Side-chain changes in a nanobody designed against a 2Fe-2S ferredoxin-type protein

The target is a 2Fe-2S ferredoxin-type domain-containing protein from the Bacteroidota/Chlorobiota group.

Target sequence: MVTLLGLVKEYNTIKINIDGEKIDLKIKKSETILDAALDNDIDLPYSCQSGVCTACMAHLTKGEVDMEISDGLSDEEIEDGYILCCQAQPTTDDVEIEVE

Starting nanobody, numbered sequentially rather than by an antibody scheme: DVQLVESGGGLVQPGGSLRLSCAASGRTLSNYPMGWFRQAPGKEREFVVAINRGRTRRDAVSLEGRFTISRDNAKNTVYLQINSLRPEDTAVYYCASESGIGLLEDVSEERMKYWGQGTLVTVSS

The predicted pose of the binder on its target:
């Protein structure tokens, strides 16, 4: 039985809750949540894709992410769990987000 | 590579105060949830206090307000101020950081990615 052990990049799986519907999304470790979602025909909102606006905002409910640019969010928003999907890359394997 | 180095431990008398430091290299600590943990002789390592940007969380049962976390962003350093020291505070104290941006309420030993080597605090009567 051959597995996927030969992959160059590791994958995480994240959970996306869109209006009460829970979706599992496989994401490469170097990929943003937005890029992975769009590659899988999951409609997430976006505009600038550069981290300076809030069009791609979602609410982190579990796990951890990195964001290279988060200028669109205040410290208070980040502490409340808001992330920008166009910048956010999972750093744990149990990331869950909520999109309204 | 991320490295965390604790310092400031030592021998103190009951009722005294001590300030521990956690200096970081390889990342800007202020962007990530961080915690102080401690391990007393013969016990499991336990959570003491956490900081995430402008908010803090303490283990209310064990702290009674004697433990305060703060940071100095210019020095990339997090501090633990321990007041009114008691013999039961004797432990190795560790600082730790999460792997990414996360939630203050989720800070726990299991979530920490980067750990310091620890600094020993001994409180003797």
């Amino acid at each position: 039985m051959v597995t996927l052990l030969g992959l160059v990049k590791e994958y995480n799986t994240i959970k996306i809750n869109i209006d009460g519907e829970k979706i599992d999304l496989k994401i490469k470790k170097s990929e943003t949540i937005l890029d992975a979602a769009l590659d899988n025909d999951i409609d997430l909102p976006y505009s600038c894709q550069s981290g300076v606006c809030t069009a791609c905002m979602a609410h982190l409910t579990k796990g951890e992410v990195d964001m290279e640019i988060s200028d669109g969010l205040s410290d208070e928003e980040i502490e409340d769990g808001y992330i920008l999907c166009c910048q956010a890359q999972p750093t744990t394997d149990d990331v869950e987000i909520e999109v309204e | 590579d991320v490295q965390l180095v604790e310092s400031g431990g030592g021998l103190v008398q009951p009722g005294g105060s001590l300030r521990l430091s956690c200096a970081a290299s390889g990342r800007t600590l202020s962007n990530y949830p961080m915690g102080w943990f401690r391990q007393a002789p013969g016990k499991e390592r336990e959570f003491v206090v956490a900081i995430n940007r402008g908010r803090t969380r303490r283990d209310a049962v064990s702290l009674e307000g004697r433990f305060t976390i703060s940071r100095d962003n210019a020095k990339n350093t997090v501090y633990l101020q321990i007041n009114s020291l008691r013999p039961e505070d004797t432990a190795v104290y560790y600082c730790a950081s999460e792997s990414g941006i996360g939630l203050l309420e989720d800070v726990s030993e299991e979530r920490m990615k980067y750990w310091g080597q620890g600094t020993l605090v001994t409180v003797s009567s």

Every structure and outcome here is computed, and none has been confirmed by experiment.

1. Does Asp106His strengthen, weaken or preserve binding relative to the reference, the best design so far, which is now the starting nanobody? Prediction: Weakens it greatly, by this estimate. Asp106, in the binder's CDR3 loop, only grazes target Lys62 and Gly63, yet with histidine there the nanobody cannot be placed reliably on the target. Such faint contacts do not explain so large an effect. The change is dropped.

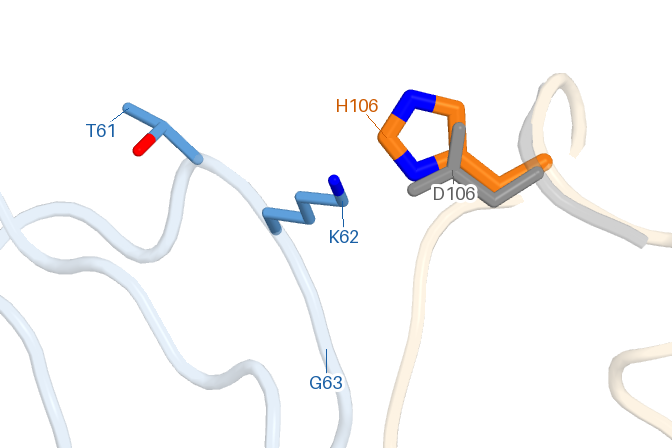
Asp106His overlaid on the reference pose near target Thr61, Lys62 and Gly63, with the old side chain gray, the new one orange and target residues blue. Only one of the repeated predictions is pictured each time, with dashes for its possible hydrogen bonds; the description keeps to bonds found in a majority of the models.

2. Should Ser99Gly/Arg111Lys go into the affinity-maturation round? Prediction: No; it seems to undermine binding severely. In the reference CDR3, Ser99 hydrogen-bonds to target Glu64 and Thr91, while Arg111 forms a salt bridge with target Asp94 and lies near the like charge of target Lys62. Glycine removes a hydroxyl and loosens the backbone, and lysine keeps the charge with a different reach. No dependable complex emerges, and neither change can be blamed alone.

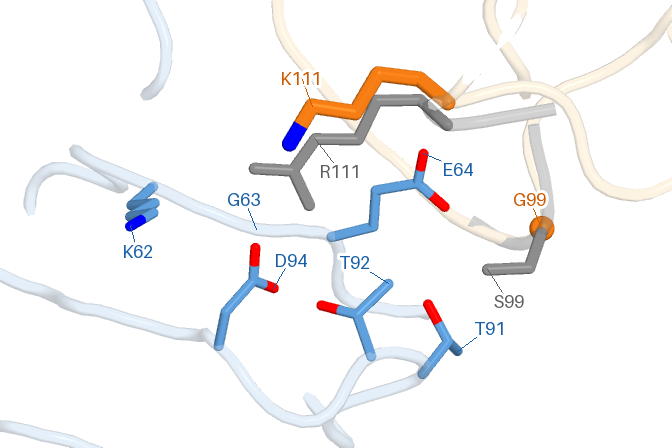
Ser99Gly/Arg111Lys with target Lys62, Glu64, Thr91 and Asp94.

3. If Asn52Val/Arg55Ile/Ile101Val/Arg111Lys were the only difference from the reference, would binding remain the same? Prediction: No, it would be expected to fall sharply. In the reference CDR2, Asn52 brushes target Glu79, and Arg55 forms salt bridges with target Glu79 and Asp80. In CDR3, Ile101 bonds backbone to backbone with target Val65, and Arg111 pairs with target Asp94. Losing a positive charge beside an acidic helix is a plausible cost, but the new pose is uncertain and the changes cannot be separated.

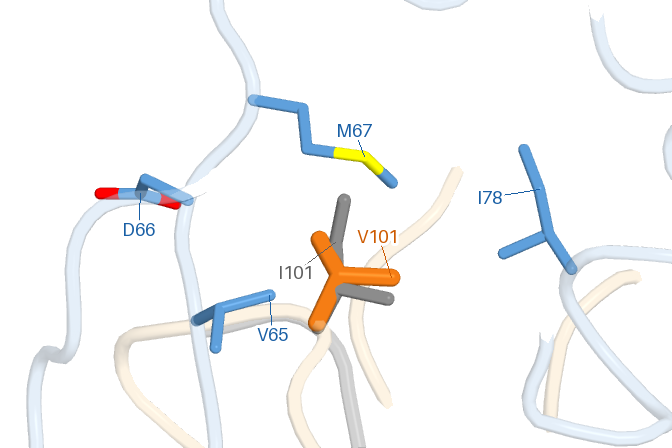
Ile101Val overlaid on the reference pose near target Val65, Asp66, Met67 and Ile78.

4. Does Glu98Tyr help or hurt? Prediction: Helps. Glu98, in CDR3, rests against target Glu64, putting negative charges side by side. Tyrosine keeps the packing without the charge, and binder Arg111 gains a salt bridge to that same glutamate. Relief of repulsion is the likely reason for the gain. This design becomes the reference.

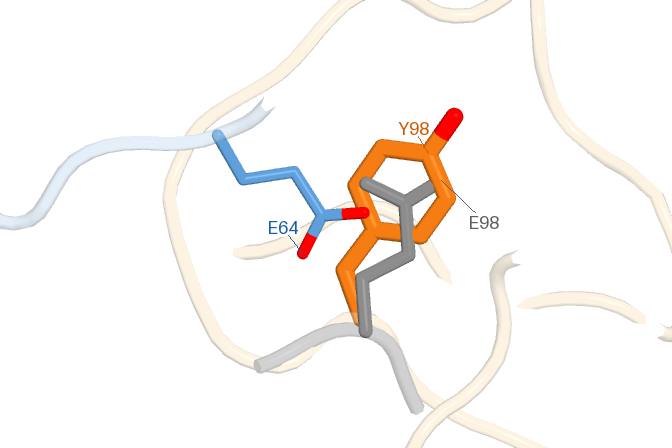
Glu98Tyr beside target Glu64.

5. Is the Leu103Phe version a better binder than the reference? Prediction: No, it is modelled as a much poorer binder. Leu103, in CDR3, lies against Thr61 on a target strand. With phenylalanine, the nanobody has no trustworthy placement. A larger, rigid ring may not fit where the branched leucine does, so leucine stays.

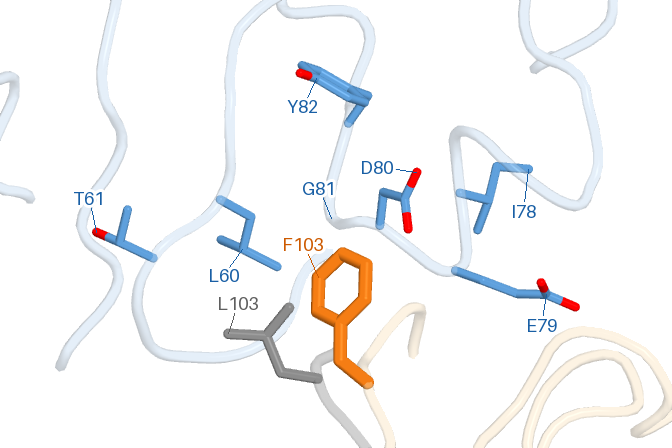
Leu103Phe overlaid on the reference pose near target Leu60, Thr61, Gly81 and Tyr82.

6. If the Gly100Leu/Leu103Gln design were made, would it lose grip on the target? Prediction: Yes, its computed grip would loosen greatly. In the reference CDR3, the Gly100 backbone hydrogen-bonds to target Glu64, and Leu103 leans on target Thr61. The changes add bulk where there is no side chain and make a nonpolar contact polar. Either could disturb the loop's fit, but the resulting complex is too uncertain to show how.

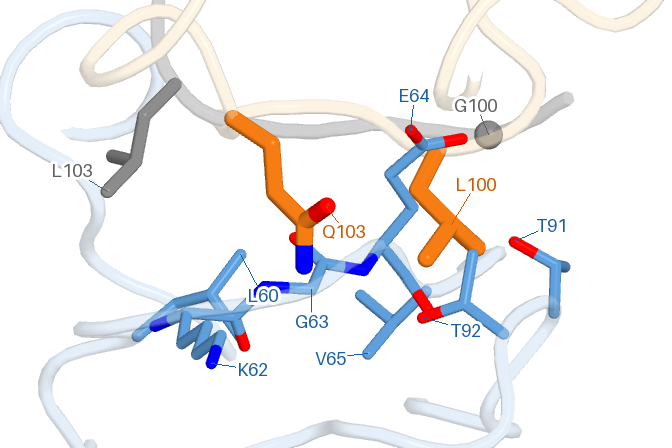
Gly100Leu/Leu103Gln overlaid on the reference pose near target Leu60, Glu64, Val65 and Thr91.

7. What is the best estimate for Arg53Thr: does it strengthen, weaken or preserve binding? Prediction: Roughly preserves it, by this estimate. Arg53, in CDR2, lies across Asp75, Ile78 and Glu79 of the target helix and forms a salt bridge with Asp75. Threonine reaches only Glu79, packing against it and hydrogen-bonding to it. Binder Asn52 and the Arg55 backbone also gain contacts with that glutamate, while binder Gly100 loses its bond to target Glu64. Gains and losses appear to cancel, and the reference keeps Arg53.

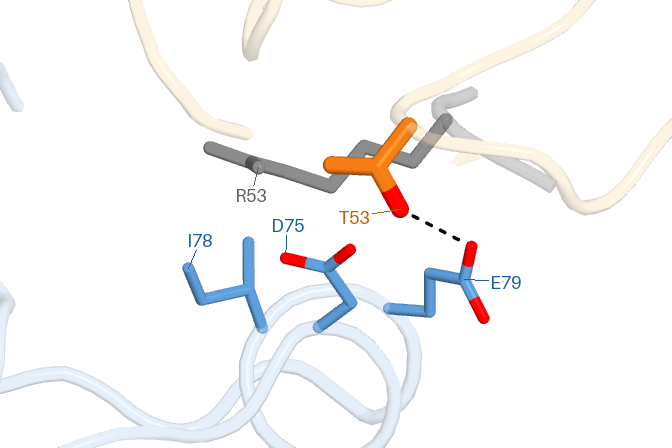
Arg53Thr with target Asp75, Ile78 and Glu79.

8. Should Arg53Tyr/Gly54Ser be taken into affinity maturation? Prediction: Yes; it seems to boost binding. In CDR2, Tyr53 replaces the salt bridge to target Asp75 with a hydrogen bond and leaves target Ile78. It still packs against target Asp75 and Glu79 and adds a backbone hydrogen bond to the latter. Binder Ser54 keeps glycine's backbone bond to Glu79 and adds another through its hydroxyl.

Elsewhere, binder Arg27 pairs with target Asp66, and binder Asn31 and Asn52 settle against target Ile78 and Glu79 respectively, while binder Gly100 and Arg111 lose their bonds to target Glu64. Richer hydrogen bonding to the helix may explain the gain. Both changes enter the reference.

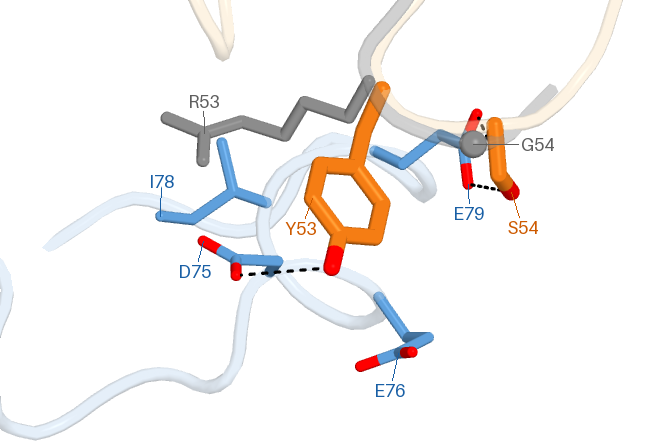
Arg53Tyr/Gly54Ser with target Asp75, Glu76, Ile78 and Glu79.

9. With Ser54Gly as the only difference from the reference, would binding stay the same? Prediction: No, it would be expected to drop steeply. Binder Ser54 holds target Glu79 through both backbone and side chain, whereas glycine hardly reaches it. The recently gained contacts of binder Arg27, Asn31 and Asn52 vanish too. Binder Tyr53 now meets target Ile78, and binder Gly100 and Arg111 regain their bonds to target Glu64, apparently without compensating. This reversal isolates the serine as important alongside Tyr53, and it stays.

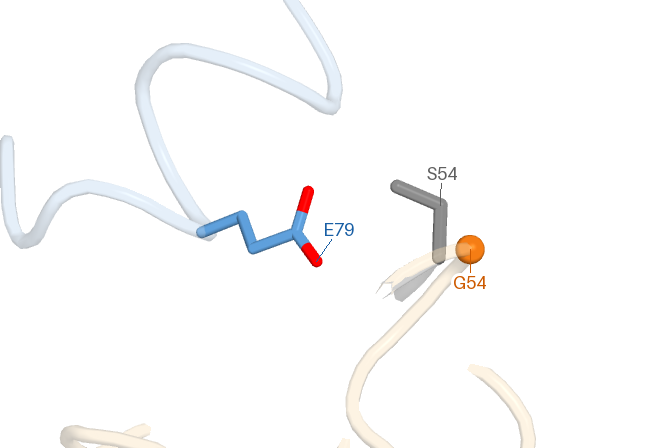
Ser54Gly beside target Glu79.

10. Does Asn52Leu/Tyr98Ala help or hurt? Prediction: Hurts. In CDR2, Leu52 packs against target Glu79 as asparagine does, but in CDR3 the short Ala98 gives up most of tyrosine's contact with target Glu64. Binder Arg27, Asn31 and Tyr53 lose, respectively, the salt bridge to target Asp66, the packing against target Ile78 and the hydrogen bond to target Asp75. In return, Tyr53 reaches Ile78 and binder Gly100 bonds to Glu64. The losses seem to dominate, though either change could be responsible, and neither is kept.

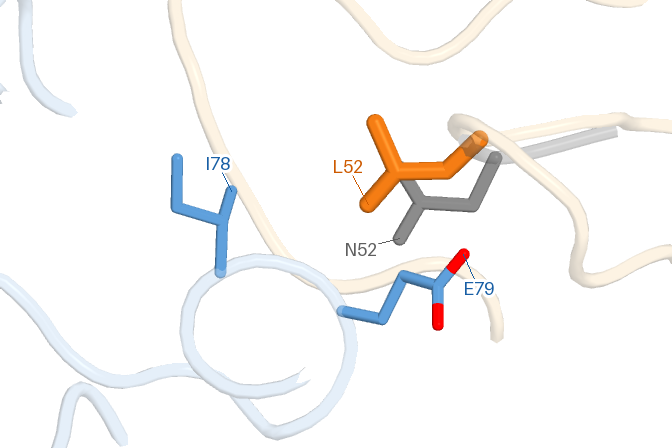
Asn52Leu with target Ile78 and Glu79.

11. Does the Tyr32Arg/Ser54Gly version bind better than the reference? Prediction: No, it is computed to be a poorer binder. In CDR1, Arg32 turns tyrosine's hydrogen bond to target Asp66 into a salt bridge, while in CDR2, Gly54 again forfeits the bonds to target Glu79. Binder Asn31 and Asn52 lose their packing, binder Tyr53 trades its hydrogen bond to target Asp75 for contact with target Ile78, and binder Gly100 bonds to target Glu64. The setback is milder than with Ser54Gly alone, suggesting that Arg32 offsets part of it. The reference stands.

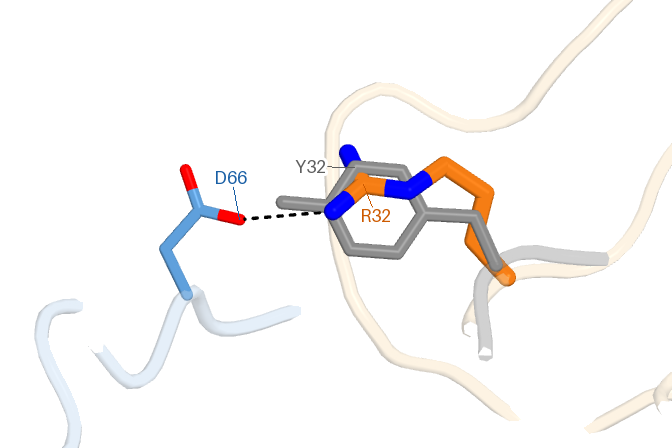
Tyr32Arg beside target Asp66.

12. Would a Tyr98Gln design lose grip on the target? Prediction: No, its modelled grip stays about the same. At this CDR3 position, glutamine packs against target Glu64 as tyrosine does and adds a hydrogen bond to it. The aromatic ring therefore seems dispensable, and an uncharged side chain long enough to reach the glutamate may suffice. With no clear gain, the reference keeps Tyr98.

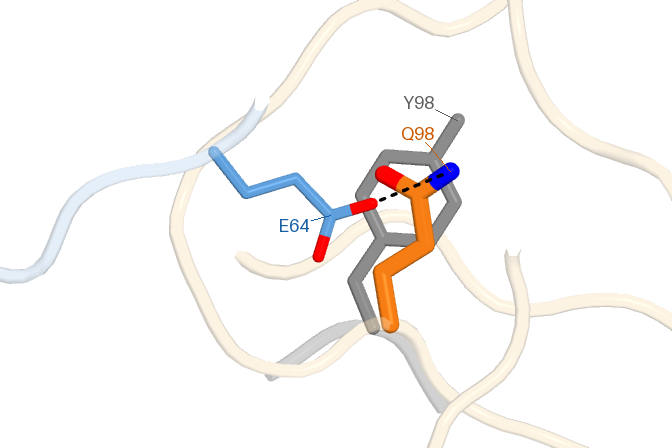
Tyr98Gln beside target Glu64.

13. Is Tyr98Arg likely to strengthen, weaken or preserve binding? Prediction: Weakens it, by this estimate. Binder Arg98 keeps the packing against target Glu64 and adds a salt bridge, so the contacts do not account for the loss. Since glutamate and arginine both fare worse than tyrosine, and glutamine matches it, the position appears to prefer a neutral residue. The change is dropped.

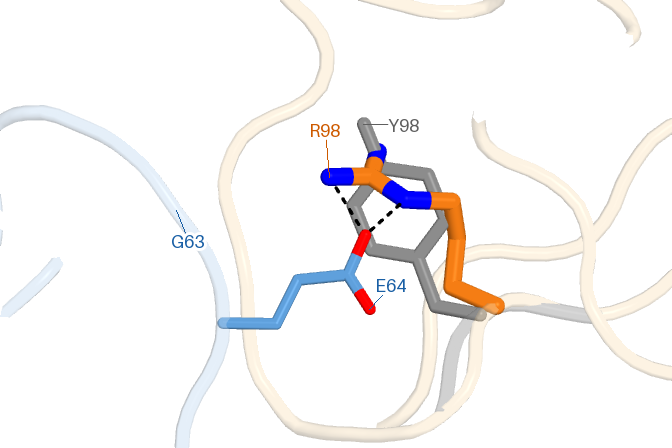
Tyr98Arg with target Gly63 and Glu64.

14. Does Ile101Glu/Arg111His belong in the affinity-maturation round? Prediction: No; it seems to undermine binding badly. In the reference CDR3, Ile101 bonds to the backbone of target Val65 and nestles against target Met67 and Ile78, while Arg111 pairs with target Asp94. Glutamate would bring negative charge into a nonpolar patch on an acidic surface, and the shorter, mostly neutral histidine is a poor salt-bridge partner. Either could explain why no convincing complex is found.

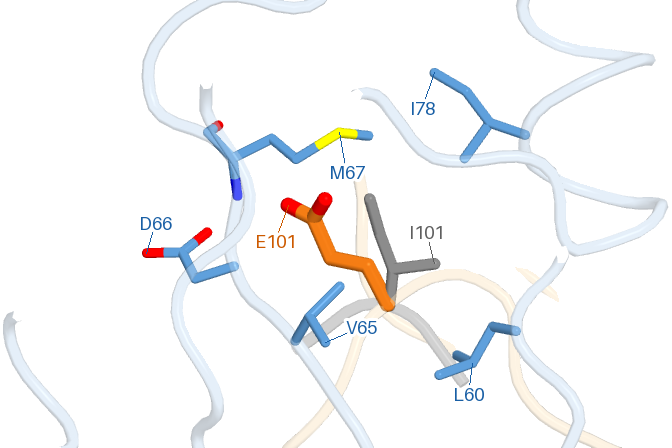
Ile101Glu overlaid on the reference pose near target Leu60, Val65, Met67 and Ile78.

15. If Tyr98Arg/Ser99Phe/Ile101Thr/Gly102Val were all that differed from the reference, would binding be unchanged? Prediction: No, a large decrease is expected. In the reference CDR3, Tyr98 rests on target Glu64, Ser99 bonds to target Glu64 and Thr91, Ile101 engages target Val65, Met67 and Ile78, and Gly102 skims target Leu60, Gly63 and Glu64. The altered nanobody has no reliable pose. Arg98 is already unfavorable alone, and extra bulk at binder positions 99 and 102 or polarity at 101 may add to the cost.

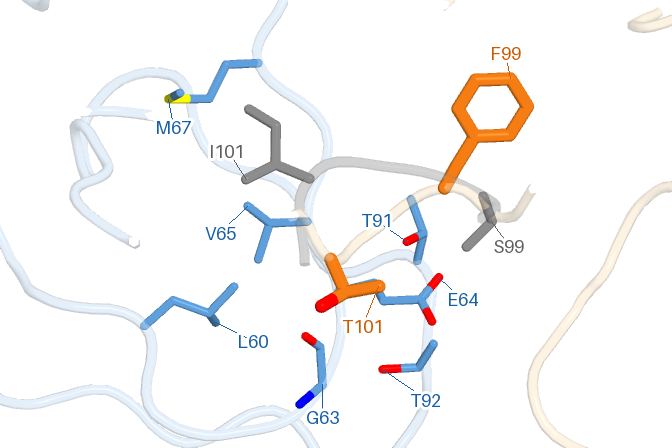
Ser99Phe/Ile101Thr overlaid on the reference pose near target Glu64, Val65, Met67 and Thr91.

16. Does Asn31His/Tyr98Ser/Gly100Asn/Ile101Leu help or hurt? Prediction: Hurts, by a wide margin. In the reference CDR1, Asn31 hydrogen-bonds to target Asp75 and touches target Ile78. In CDR3, Tyr98 lies on target Glu64, Gly100 passes lightly over target Glu64, Val65 and Thr91, and Ile101 occupies the nonpolar patch. Reshaping all these positions may spoil the fit, but the new placement is too doubtful to single out a cause. None of the changes is kept.

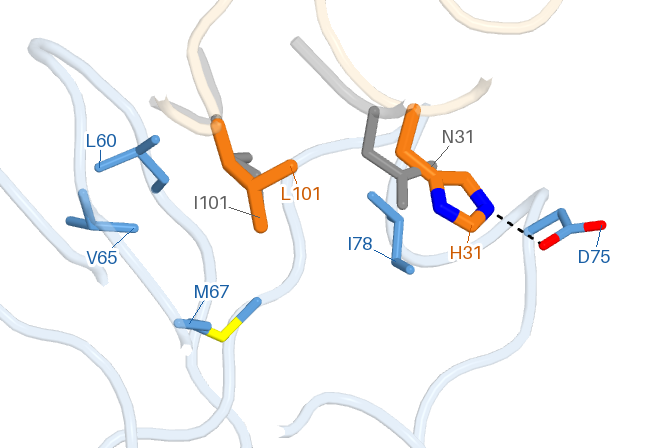
Asn31His/Ile101Leu with target Val65, Met67, Asp75 and Ile78.

17. Is the Tyr32Arg/Tyr98Gln/Ser99Gln/Asp106His version a better binder than the reference? Prediction: Yes, it is modelled as the better binder. Binder Arg32 replaces a hydrogen bond to target Asp66 with a salt bridge, and binder Gln98 adds a hydrogen bond to its packing against target Glu64. Binder Gln99 gives up serine's bonds to target Glu64 and Thr91 and rests against Thr91, while the binder's Gly100 backbone regains its bond to Glu64.

Binder His106 grazes target Thr61 and Lys62, whereas aspartate has no lasting contact. This change is very damaging alone in design 1, so its effect apparently depends on the surrounding sequence. Design 11 hints that Arg32 contributes, but no change is isolated here, and all are carried forward.

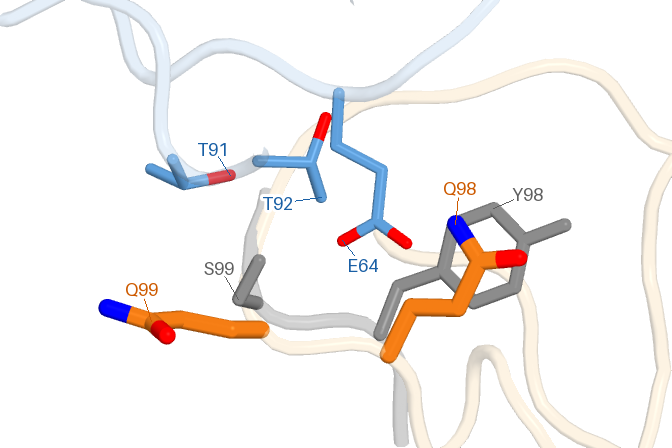
Tyr98Gln/Ser99Gln with target Glu64, Thr91 and Thr92.

Design 17 is the best overall and differs from the start by Tyr32Arg/Arg53Tyr/Gly54Ser/Glu98Gln/Ser99Gln/Asp106His. It is predicted to bind far better than the starting nanobody, and its interface is modelled with confidence.

Final sequence: DVQLVESGGGLVQPGGSLRLSCAASGRTLSNRPMGWFRQAPGKEREFVVAINYSRTRRDAVSLEGRFTISRDNAKNTVYLQINSLRPEDTAVYYCASQQGIGLLEHVSEERMKYWGQGTLVTVSS

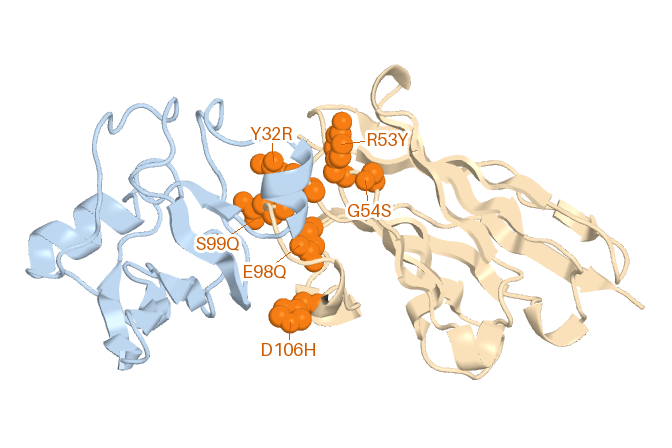
The whole final complex, with the target pale blue, the binder pale orange and the side chains that differ from the start shown as orange spheres.

Against this acidic target, the predictions favor positive charge at particular sites: binder Arg27 and Arg32 at target Asp66, binder Arg55 at target Glu79 and Asp80, and binder Arg111 at target Asp94, although none is tested by a lone change. Along the target helix they favor hydrogen-bonding side chains, with binder Asn31 and Tyr53 at Asp75 and, most clearly, binder Ser54 at Glu79.

In CDR3, they favor a neutral tyrosine or glutamine at 98 against target Glu64, and they accept serine or, in the final combination, glutamine at 99 against target Thr91. The better designs all keep binder Gly100 and Gly102, the nonpolar Ile101 against target Val65 and Ile78, and Leu103 against target Thr61.

The predictions argue against glutamate or arginine at binder position 98, glycine at 54 beside Tyr53, and phenylalanine at 103. Replacing binder Gly100, Ile101 or Arg111 also looks risky, though that evidence comes only from combined changes.